Scientist: What is the target, and where does the antibody sit on it?

Colleague: It is proteasome assembly chaperone 3 from Nitrososphaerota. The binder, an antibody Fv, sits on a mostly helical surface and an adjoining loop. All the structures and binding effects here come from computation, not measurement.

Scientist: These are the starting sequences.

Target: MNSPNGFFQKLVNLEGRNFSLNIQKFENGYFISVSEGSNKIGSMVASMATGPTPVTTTIIPSKTDSLFLKLIAEQISIRVRGIVLVSAFIQKELGSNTAKDLMSEIMETVENE

Starting binder: VH: QVQLVQSGAEVKKPGASVKVSCKAFGYTSNRYFMHWVRQAPGQGLEWVGWISMRVRLPNYAQKFQGRVTMTRDTSISTAYMELSRLRSDDTAVYYCARDKEGNHTIAIWGQGTMVTVSS VL: DIQMTQSPSSVSASVGDRVTIACRASESVYNDLNWYQQRPGKAPQLLIYAATNLESGVPSRFSGSGSGTDFTLTINSLQPEDFATYYCQQDWSLPYTFGGGTKLEIK

In silico complex, binder last:
């Protein structure tokens, strides 16, 4: 599905938890947010890659987030050779299986554009 | 029904690299993660990492970070694990194993690839 | 990393016996605990997933129980083919970790 202005939104329910994925494409990168329940900014990671080795910085840490923000930011920045900002507002800790599903949806959206 | 077939045994010297392949056969989607698990002779199981077959999304145990690279070629349903700067304590059987679509439990295992690192 | 401790490390038992194997996690893994059987020279095979669910094709003499940090695999009425090493494995948190294994020897 092609989104006008490079914006893509998806609602995902995983094990009774509702997530809103918001993905904005730019010519040189992506802004990505994941929100659980409320449309809020949460923990935040930035990554930039001009080659195979990204530079990644945690901007806003949170104890409720999984490590998936760094994985997503780095993989996308390498793919697009650009700048990626990922925010996640997560109410309770994610298990690996829920994180895998969220990461897969985000990565597939980026890869299909 | 689904079957994973790995490349053959390897003998390497310390400092070298090894690349093990794992090809999936049978009727499957690509909506799964391929895991790599190793077992040193007479020892238990150790998770090395995964790669998604659906998207480019690898993840490695910290112990292997910087030495392992996991890739896949979706056109031939094949995953690869490359381990560099080999040491004698990397001697092990390396298994690929796929998780189940949906619940992500590791369920289907390859036959294993023996990698021997000796001087 | 979540450490998985199995006990006992080995057990000898007779055909027909009931055997229990314990697995303890260093912190809660909720229900994300799996059990595997590995026969000598073979790849592991999934027995139990999500603590209590029997994998398709696994005999009903196998059962799993527990949640959080303490888990048990039970084999009722041991058969000769149950000679193997058994591993628990958590998949709640990265990295995934396995217990040290329990070797079951049939007398």
């Amino acid at each position: 599905m092609n989104s006008p202005n490079g914006f893509f939104q998806k609602l995902v329910n995983l094990e009774g938890r509702n997530f809103s994925l918001n993905i904005q494409k730019f010519e040189n990168g992506y802004f990505i947010s994941v929100s659980e329940g409320s449309n809020k900014i949460g923990s935040m990671v930035a990554s930039m890659a001009t080659g195979p080795t990204p530079v990644t910085t945690t901007i806003i840490p949170s104890k409720t987030d999984s490590l998936f923000l760094k994985l997503i930011a780095e993989q996308i920045s390498i793919r697009v050779r650009g700048i990626v900002l990922v925010s996640a507002f997560i109410q309770k800790e994610l298990g690996s299986n829920t994180a895998k599903d969220l990461m897969s949806e985000i990565m597939e959206t980026v890869e299909n554009e | 029904q689904v079957q994973l077939v790995q490349s053959g045994a390897e003998v390497k010297k310390p400092g070298a690299s090894v690349k093990v392949s794992c090809k999936a056969f049978g009727y499957t989607s690509n909506r799964y993660f391929m895991h790599w698990v190793r077992q040193a002779p007479g020892q238990g199981l150790e998770w090395v990492g995964w790669i998604s077959m659906r998207v480019r999304l690898p993840n490695y145990a910290q112990k292997f970070q910087g030495r392992v690279t996991m890739t896949r070629d979706t056109s031939i349903s094949t995953a690869y694990m490359e381990l560099s700067r080999l040491r004698s304590d990397d001697t092990a059987v390396y298994y690929c194993a796929r998780d189940k679509e949906g619940n992500h439990t590791i369920a289907i295992w390859g036959q294993g690839t023996m990698v021997t690192v000796s001087s | 990393d979540i450490q998985m401790t199995q006990s006992p490390s080995s057990v000898s038992a007779s055909v027909g016996d009931r055997v229990t194997i314990a697995c303890r996690a260093s912190e809660s893994v909720y229900n994300d605990l799996n059990w595997y059987q590995q026969r000598p020279g073979k790849a592991p095979q999934l027995l139990i997933y999500a603590a209590t669910n029997l994998e398709s094709g696994v005999p009903s003499r196998f059962s799993g129980s527990g949640s959080g940090t303490d888990f048990t695999l039970t084999i009722n009425s041991l058969q000769p083919e149950d000679f193997a090493t058994y591993y628990c494995q958590q998949d709640w948190s990265l990295p995934y970790t396995f217990g040290g294994g329990t070797k079951l020897e049939i007398k």

Colleague: H: and L: mark heavy and light chain residues, and target residues have no prefix. Numbering is sequential along each chain. Initially, H:F33, H:H35, H:W50, H:D99, H:H104 and L:Y96 surround K100. CDR-H2 reaches M103, M107 and nearby glutamates, while L:W92 makes a backbone hydrogen bond with S96. Each mutant is built on and compared with the working design, the best so far.

Scientist: With H:R56->P, is binding to the target tightened or loosened?

Colleague: Loosened, by the look of the prediction. This CDR-H2 arginine has a backbone hydrogen bond to E111, whereas proline only rests against that residue. H:W50 also gains contact with M103. Proline restricts the backbone and has no amide hydrogen, but the contacts alone don't establish why it costs something here.

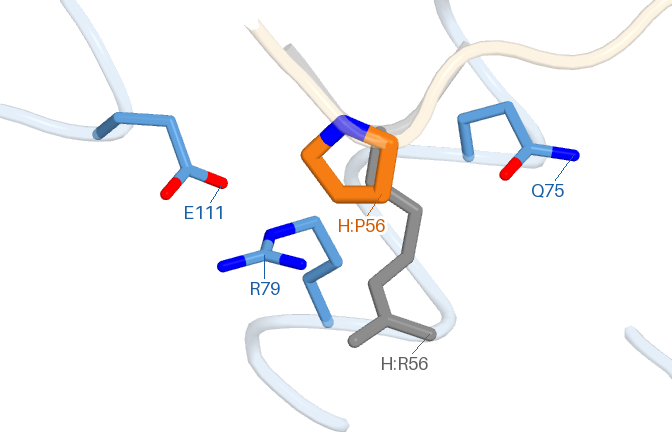
H:R56->P beside Q75, R79 and E111, with the old side chain gray, the new one orange and target residues blue. Only one of the repeated predictions is pictured each time, with dashes for its possible hydrogen bonds; the description keeps to bonds found in a majority of the models.

Scientist: Would H:H104->R with L:V29->I disrupt binding?

Colleague: Yes, predicted binding is badly disrupted, and the binder has no reliable placement. H:H104 in CDR-H3 lies against N97 and K100 and hydrogen bonds to D101, while L:V29 in CDR-L1 has no consistent target contact. A long, positive arginine may fit poorly beside K100, though the two replacements can't be separated.

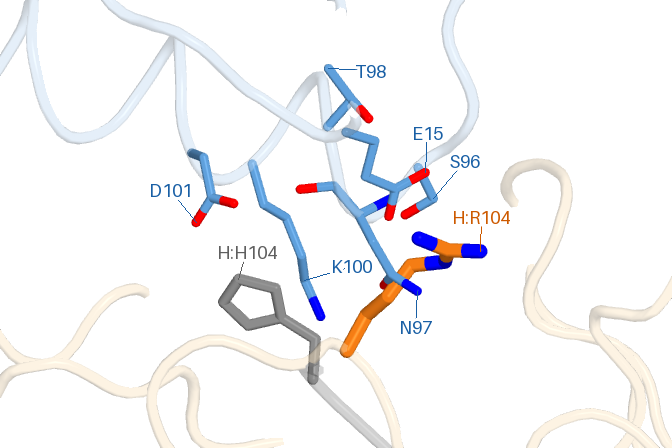
H:H104->R overlaid on the working design's pose, near N97, K100 and D101.

Scientist: Good or bad for binding: H:F33->Q with H:V55->R?

Colleague: Very bad, according to the prediction, which settles on no clear arrangement. H:F33 in CDR-H1 lies against K100, and H:V55 in CDR-H2 fits among M107, E108 and E111. Glutamine removes an aromatic face, and arginine puts a long charged chain in a compact nonpolar one's place. Either could be responsible.

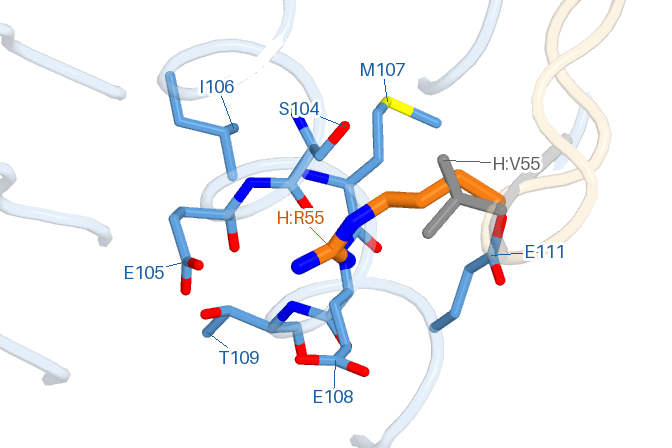
H:V55->R overlaid on the working design's pose, near M107, E108 and E111.

Scientist: How does H:N103->Y affect recognition of the target?

Colleague: Predicted recognition suffers greatly. The CDR-H3 asparagine has a backbone hydrogen bond to N97, and the mutant can't be placed with confidence. Such a bond needn't depend on the side chain, so my inference is that the bulky ring disturbs the loop's shape.

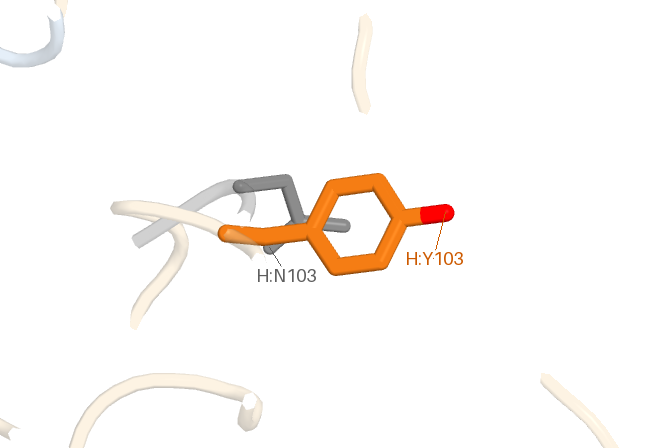
H:N103->Y overlaid on the working design's pose, with no target residue close enough to draw.

Scientist: For H:R54->S, which way does binding move?

Colleague: Sharply downward in the prediction. This CDR-H2 arginine forms salt bridges with E105 and E108, and with serine no dependable complex emerges. A short, neutral side chain can't span those carboxylates, which suggests that the charge pairing anchors the loop.

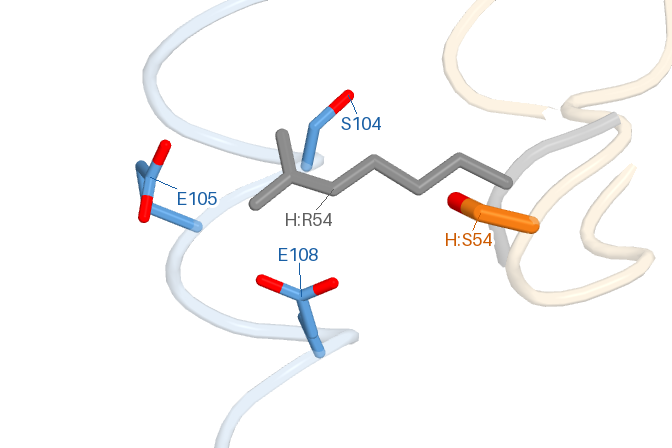
H:R54->S overlaid on the working design's pose, near S104, E105 and E108.

Scientist: Is the mutant with H:F33->Q and H:D99->W a better binder than the working design?

Colleague: No, it's predicted to be far poorer, and its position is uncertain. Both original residues hold K100, H:F33 through packing and H:D99, in CDR-H3, through a salt bridge. Removing the ring and swapping the negative charge for bulk probably dismantles the lysine's pocket, though each replacement's share is unknown.

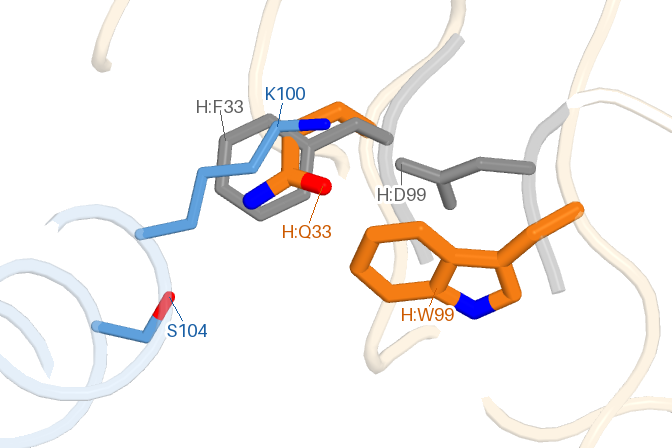
H:F33->Q and H:D99->W overlaid on the working design's pose, near K100 and S104.

Scientist: Does L:D32->H tighten or loosen binding?

Colleague: It loosens predicted binding a great deal, leaving no trustworthy pose. This CDR-L1 aspartate only grazes N97, so its contacts don't explain the result. Its charge or small size may help organise the neighbouring loops.

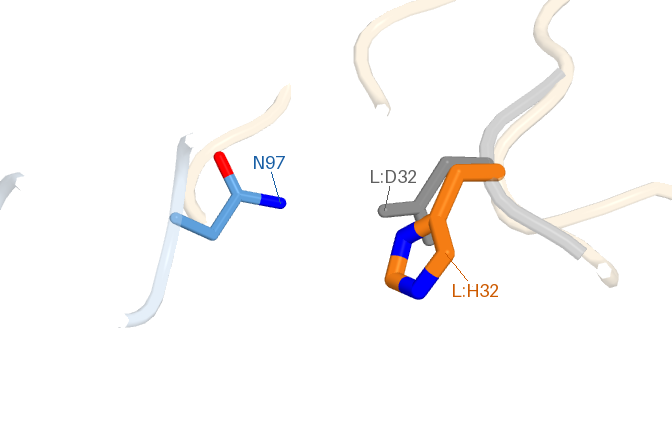
L:D32->H overlaid on the working design's pose, near N97.

Scientist: Would H:P58->V together with L:Y30->R disrupt binding?

Colleague: No, the pair greatly enhances predicted binding, and both enter the working design. In CDR-H2, H:P58 simply rests against Q75, whereas valine makes a backbone hydrogen bond to it, plausibly using the amide hydrogen that proline lacks. In CDR-L1, a tyrosine with no stable target contact becomes an arginine that forms a salt bridge with E93.

Elsewhere, H:W50 gains contact with M103 and H:V55 with S104, while H:H104 stops packing against K100 and H:R56 comes near the similarly charged R79. The two new polar links are reasonable explanations, but neither replacement can take the credit alone.

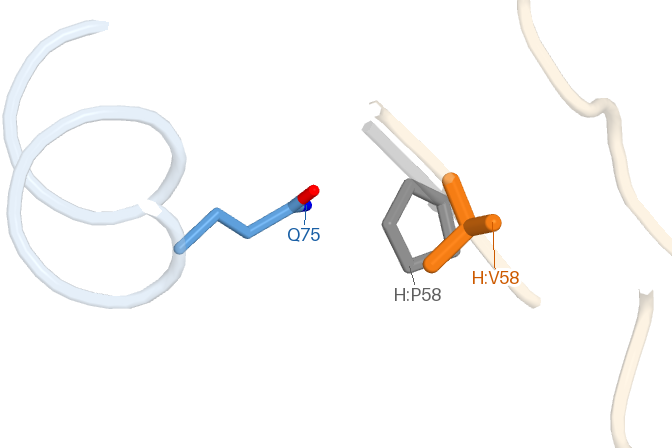
H:P58->V beside Q75.

Scientist: Is H:L57->E good or bad for binding?

Colleague: Bad, by a wide predicted margin. In the working design, this CDR-H2 leucine touches Q75, M103 and M107. Glutamate keeps only M103 of these and adds a hydrogen bond to S104, while H:H104 regains contact with K100. Those additions probably can't repay the cost of drawing a carboxylate out of water onto a methionine patch.

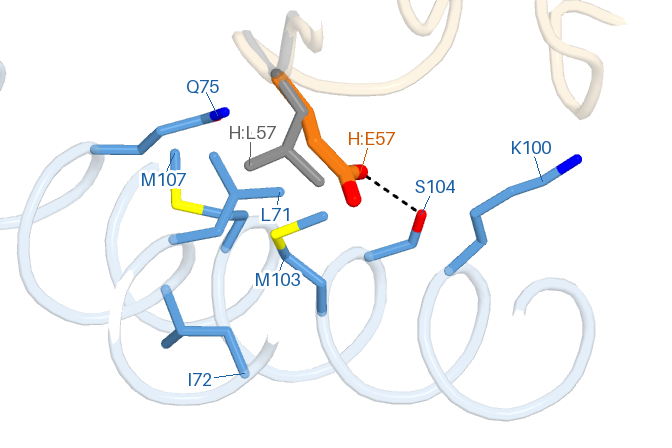
H:L57->E among L71, Q75, M103, S104 and M107.

Scientist: What do H:R56->P and H:N103->D together do to recognition?

Colleague: Modelled recognition suffers. Proline gives up the backbone hydrogen bond to E111 and removes the positive charge near R79, settling against R79, M107 and E111. Its neighbour H:V55 loses contact with E111. Aspartate preserves the backbone bond to N97. The contact changes lie in CDR-H2, but that doesn't prove the proline is the cause.

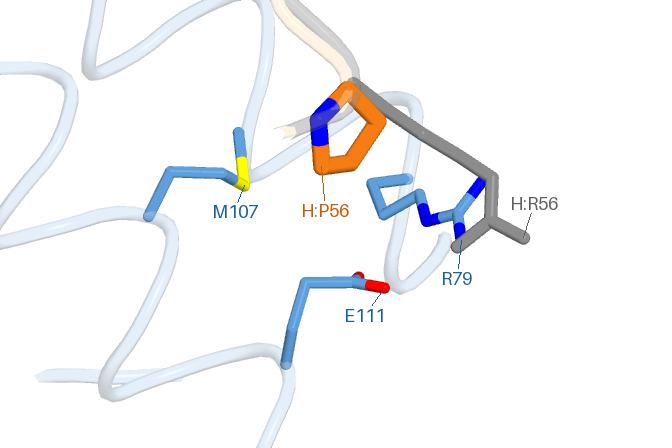
H:R56->P beside R79, M107 and E111.

Scientist: In which direction does binding go with H:N103->G and L:R30->L?

Colleague: Steeply downward, as computed. Glycine retains the backbone bond to N97, but leucine loses the E93 salt bridge and finds no lasting contact in its place. That points toward the missing charge pair, although glycine may also make CDR-H3 too flexible.

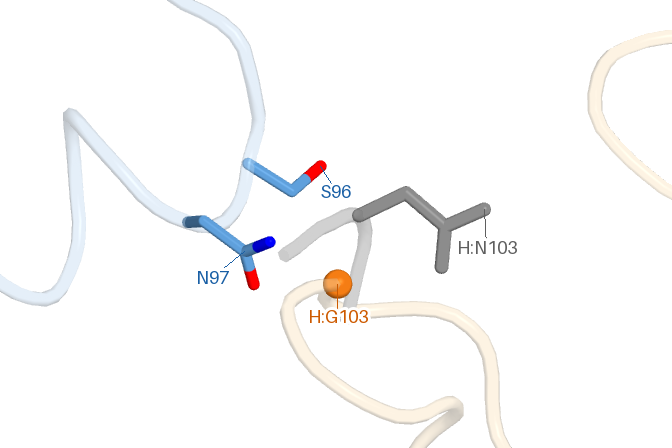
H:N103->G near S96 and N97, with the earlier binder overlaid on the mutant's pose.

Scientist: Does H:N103->D alone make a better binder than the working design?

Colleague: No, they're predicted to be on par, so asparagine stays. Aspartate is nearly the same shape and makes the same backbone bond to N97. The position seems to accept a negative charge on a side chain of this size.

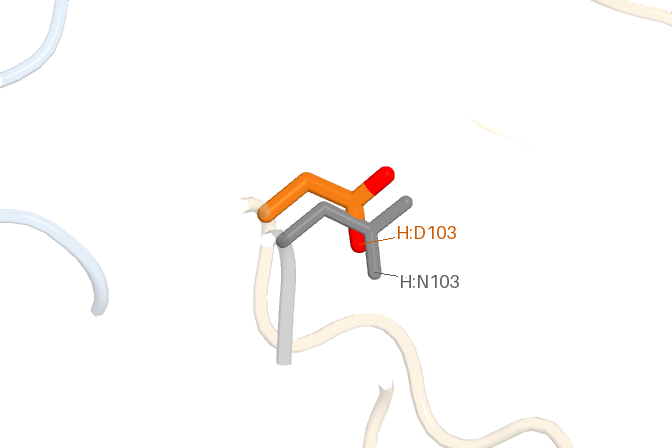
H:N103->D, with no target residue close enough to draw.

Scientist: And with H:R56->P alone on this working design, is binding tightened or loosened?

Colleague: Seemingly neither, in the prediction, and arginine stays. Again the backbone bond to E111 goes, as does the contact between H:V55 and E111, while proline meets R79, M107 and E111. Extra packing and relief of repulsion from R79 may offset the losses. The starting design lacks that close charge encounter, which could explain why proline fares worse there. Notice also that H:R56->P and H:N103->D each look neutral, yet are unfavorable together.

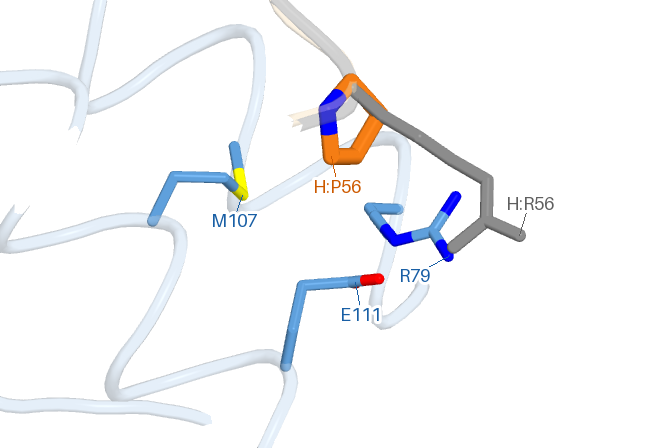
H:R56->P with R79, M107 and E111 nearby.

Scientist: Would H:V55->A with H:R56->K disrupt binding?

Colleague: Yes, severe disruption is predicted. Valine touches S104, M107, E108 and E111, but alanine reaches only M107. Lysine behaves like arginine, keeping both the backbone bond to E111 and the positive charge near R79, and H:R54 adds packing against E108. Losing valine's two methyl groups is the likelier cause, though it isn't isolated.

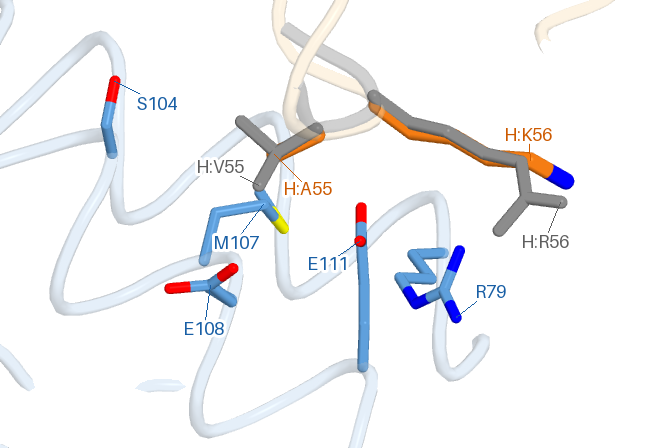
H:V55->A and H:R56->K near R79, S104, M107, E108 and E111.

Scientist: Good or bad for binding: L:Y96->R?

Colleague: Very bad, as modelled. The CDR-L3 tyrosine lies against S96 and hydrogen bonds to both S96 and K100. Arginine bonds to S96 and N97, but brings a positive charge next to K100. H:H104 gains packing and a hydrogen bond with K100, and L:W92 gains a backbone bond to S96, while H:N103 loses its bond to N97. Repulsion at the lysine's pocket plausibly outweighs the new bonds.

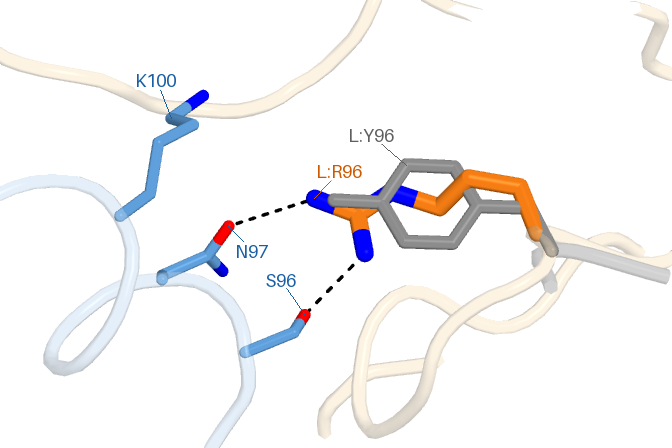
L:Y96->R beside S96, N97 and K100.

Scientist: Help me understand the effect of H:R54->W with H:V55->M on recognition.

Colleague: Predicted recognition suffers heavily, with no convincing placement. H:R54, although near the positive K10, rests on S104 and pairs with E105 and E108. Tryptophan can't replace those salt bridges, and the longer methionine may crowd valine's niche by M107. Both could contribute.

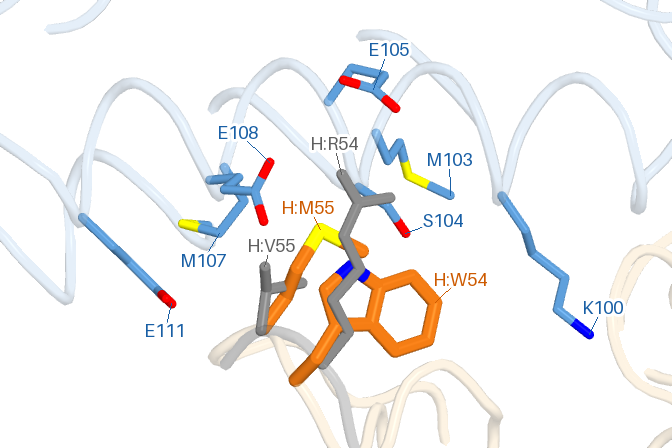
H:R54->W and H:V55->M overlaid on the working design's pose, near S104, E105, M107 and E108.

Scientist: For H:R31->N with H:R54->N, what is the direction of any change?

Colleague: Downward: computed binding deteriorates greatly, and the complex becomes uncertain. H:R31 in CDR-H1 only brushes E105, whereas H:R54 bridges E105 and E108. The asparagines remove two positive charges beside this acidic patch. The role of H:R31 is unresolved, but the earlier serine mutant suggests that losing H:R54 could suffice.

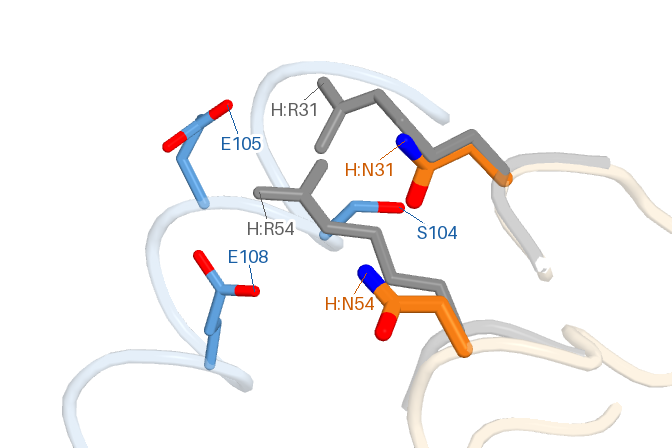
H:R31->N and H:R54->N overlaid on the working design's pose, near S104, E105 and E108.

Scientist: Is the L:P95->L version a better binder than the working design?

Colleague: Yes, it's predicted to be better, and the replacement is kept. The CDR-L3 proline has no persistent target contact, while leucine reaches L67. Its neighbour L:L94 gains contacts with F68 and S96, and H:H104 returns to K100. In exchange, H:V55 loses S104, and H:L57 loses Q75 and M107. Added nonpolar packing, perhaps helped by a less constrained loop, seems to outweigh those losses.

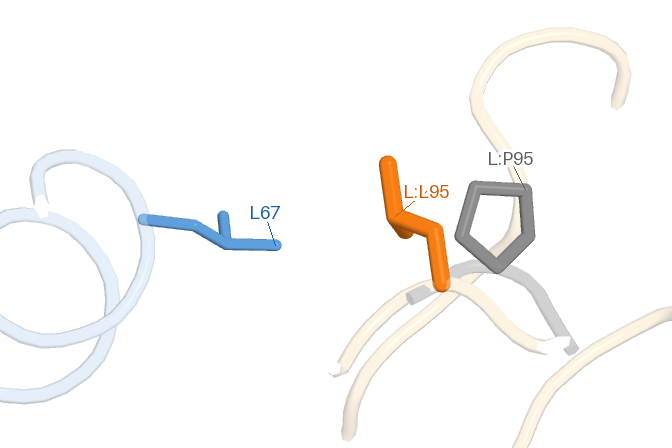
L:P95->L beside L67.

Scientist: Which design comes out best overall?

Colleague: The one carrying H:P58->V, L:Y30->R and L:P95->L. It is predicted to bind far better than the start, and its interface is modelled with confidence.

Final binder: VH: QVQLVQSGAEVKKPGASVKVSCKAFGYTSNRYFMHWVRQAPGQGLEWVGWISMRVRLVNYAQKFQGRVTMTRDTSISTAYMELSRLRSDDTAVYYCARDKEGNHTIAIWGQGTMVTVSS VL: DIQMTQSPSSVSASVGDRVTIACRASESVRNDLNWYQQRPGKAPQLLIYAATNLESGVPSRFSGSGSGTDFTLTINSLQPEDFATYYCQQDWSLLYTFGGGTKLEIK

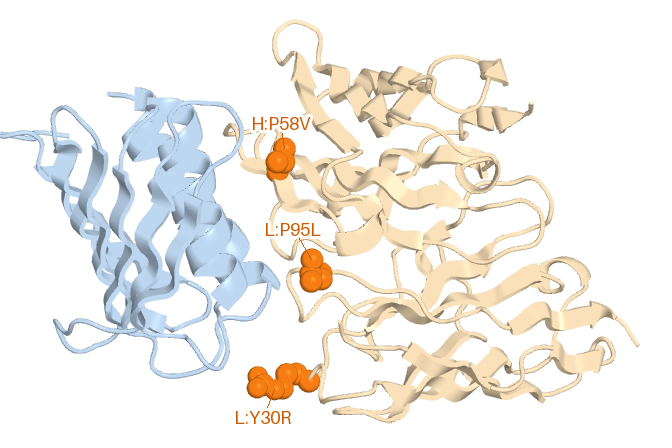
The whole final complex, with the target pale blue, the binder pale orange and side chains that differ from the start as orange spheres.

Scientist: So what does this target want from a binder?

Colleague: The predictions favor an aromatic and acidic pocket for K100, with rings at H:F33 and H:W50, a carboxylate at H:D99, a hydrogen bond from L:Y96 and H:H104 alongside. They favor long positive side chains facing the glutamates, H:R54 for E105 and E108 and probably L:R30 for E93. Nonpolar residues suit the greasy patches: H:V55 at M107, H:L57 at M103, and L:L94 and L:L95 around L67 and F68. Backbone hydrogen bonds link H:V58 to Q75, H:N103 to N97 and L:W92 to S96.

They argue against a positive charge beside K100, a negative one against the methionines, a bulky ring in place of H:N103, histidine in place of L:D32, and any loss of H:R54. Resizing H:V55 also looks risky, though that evidence comes only from paired replacements. Even replacements tolerated singly, as at H:R56 and H:N103, can weaken predicted binding when combined.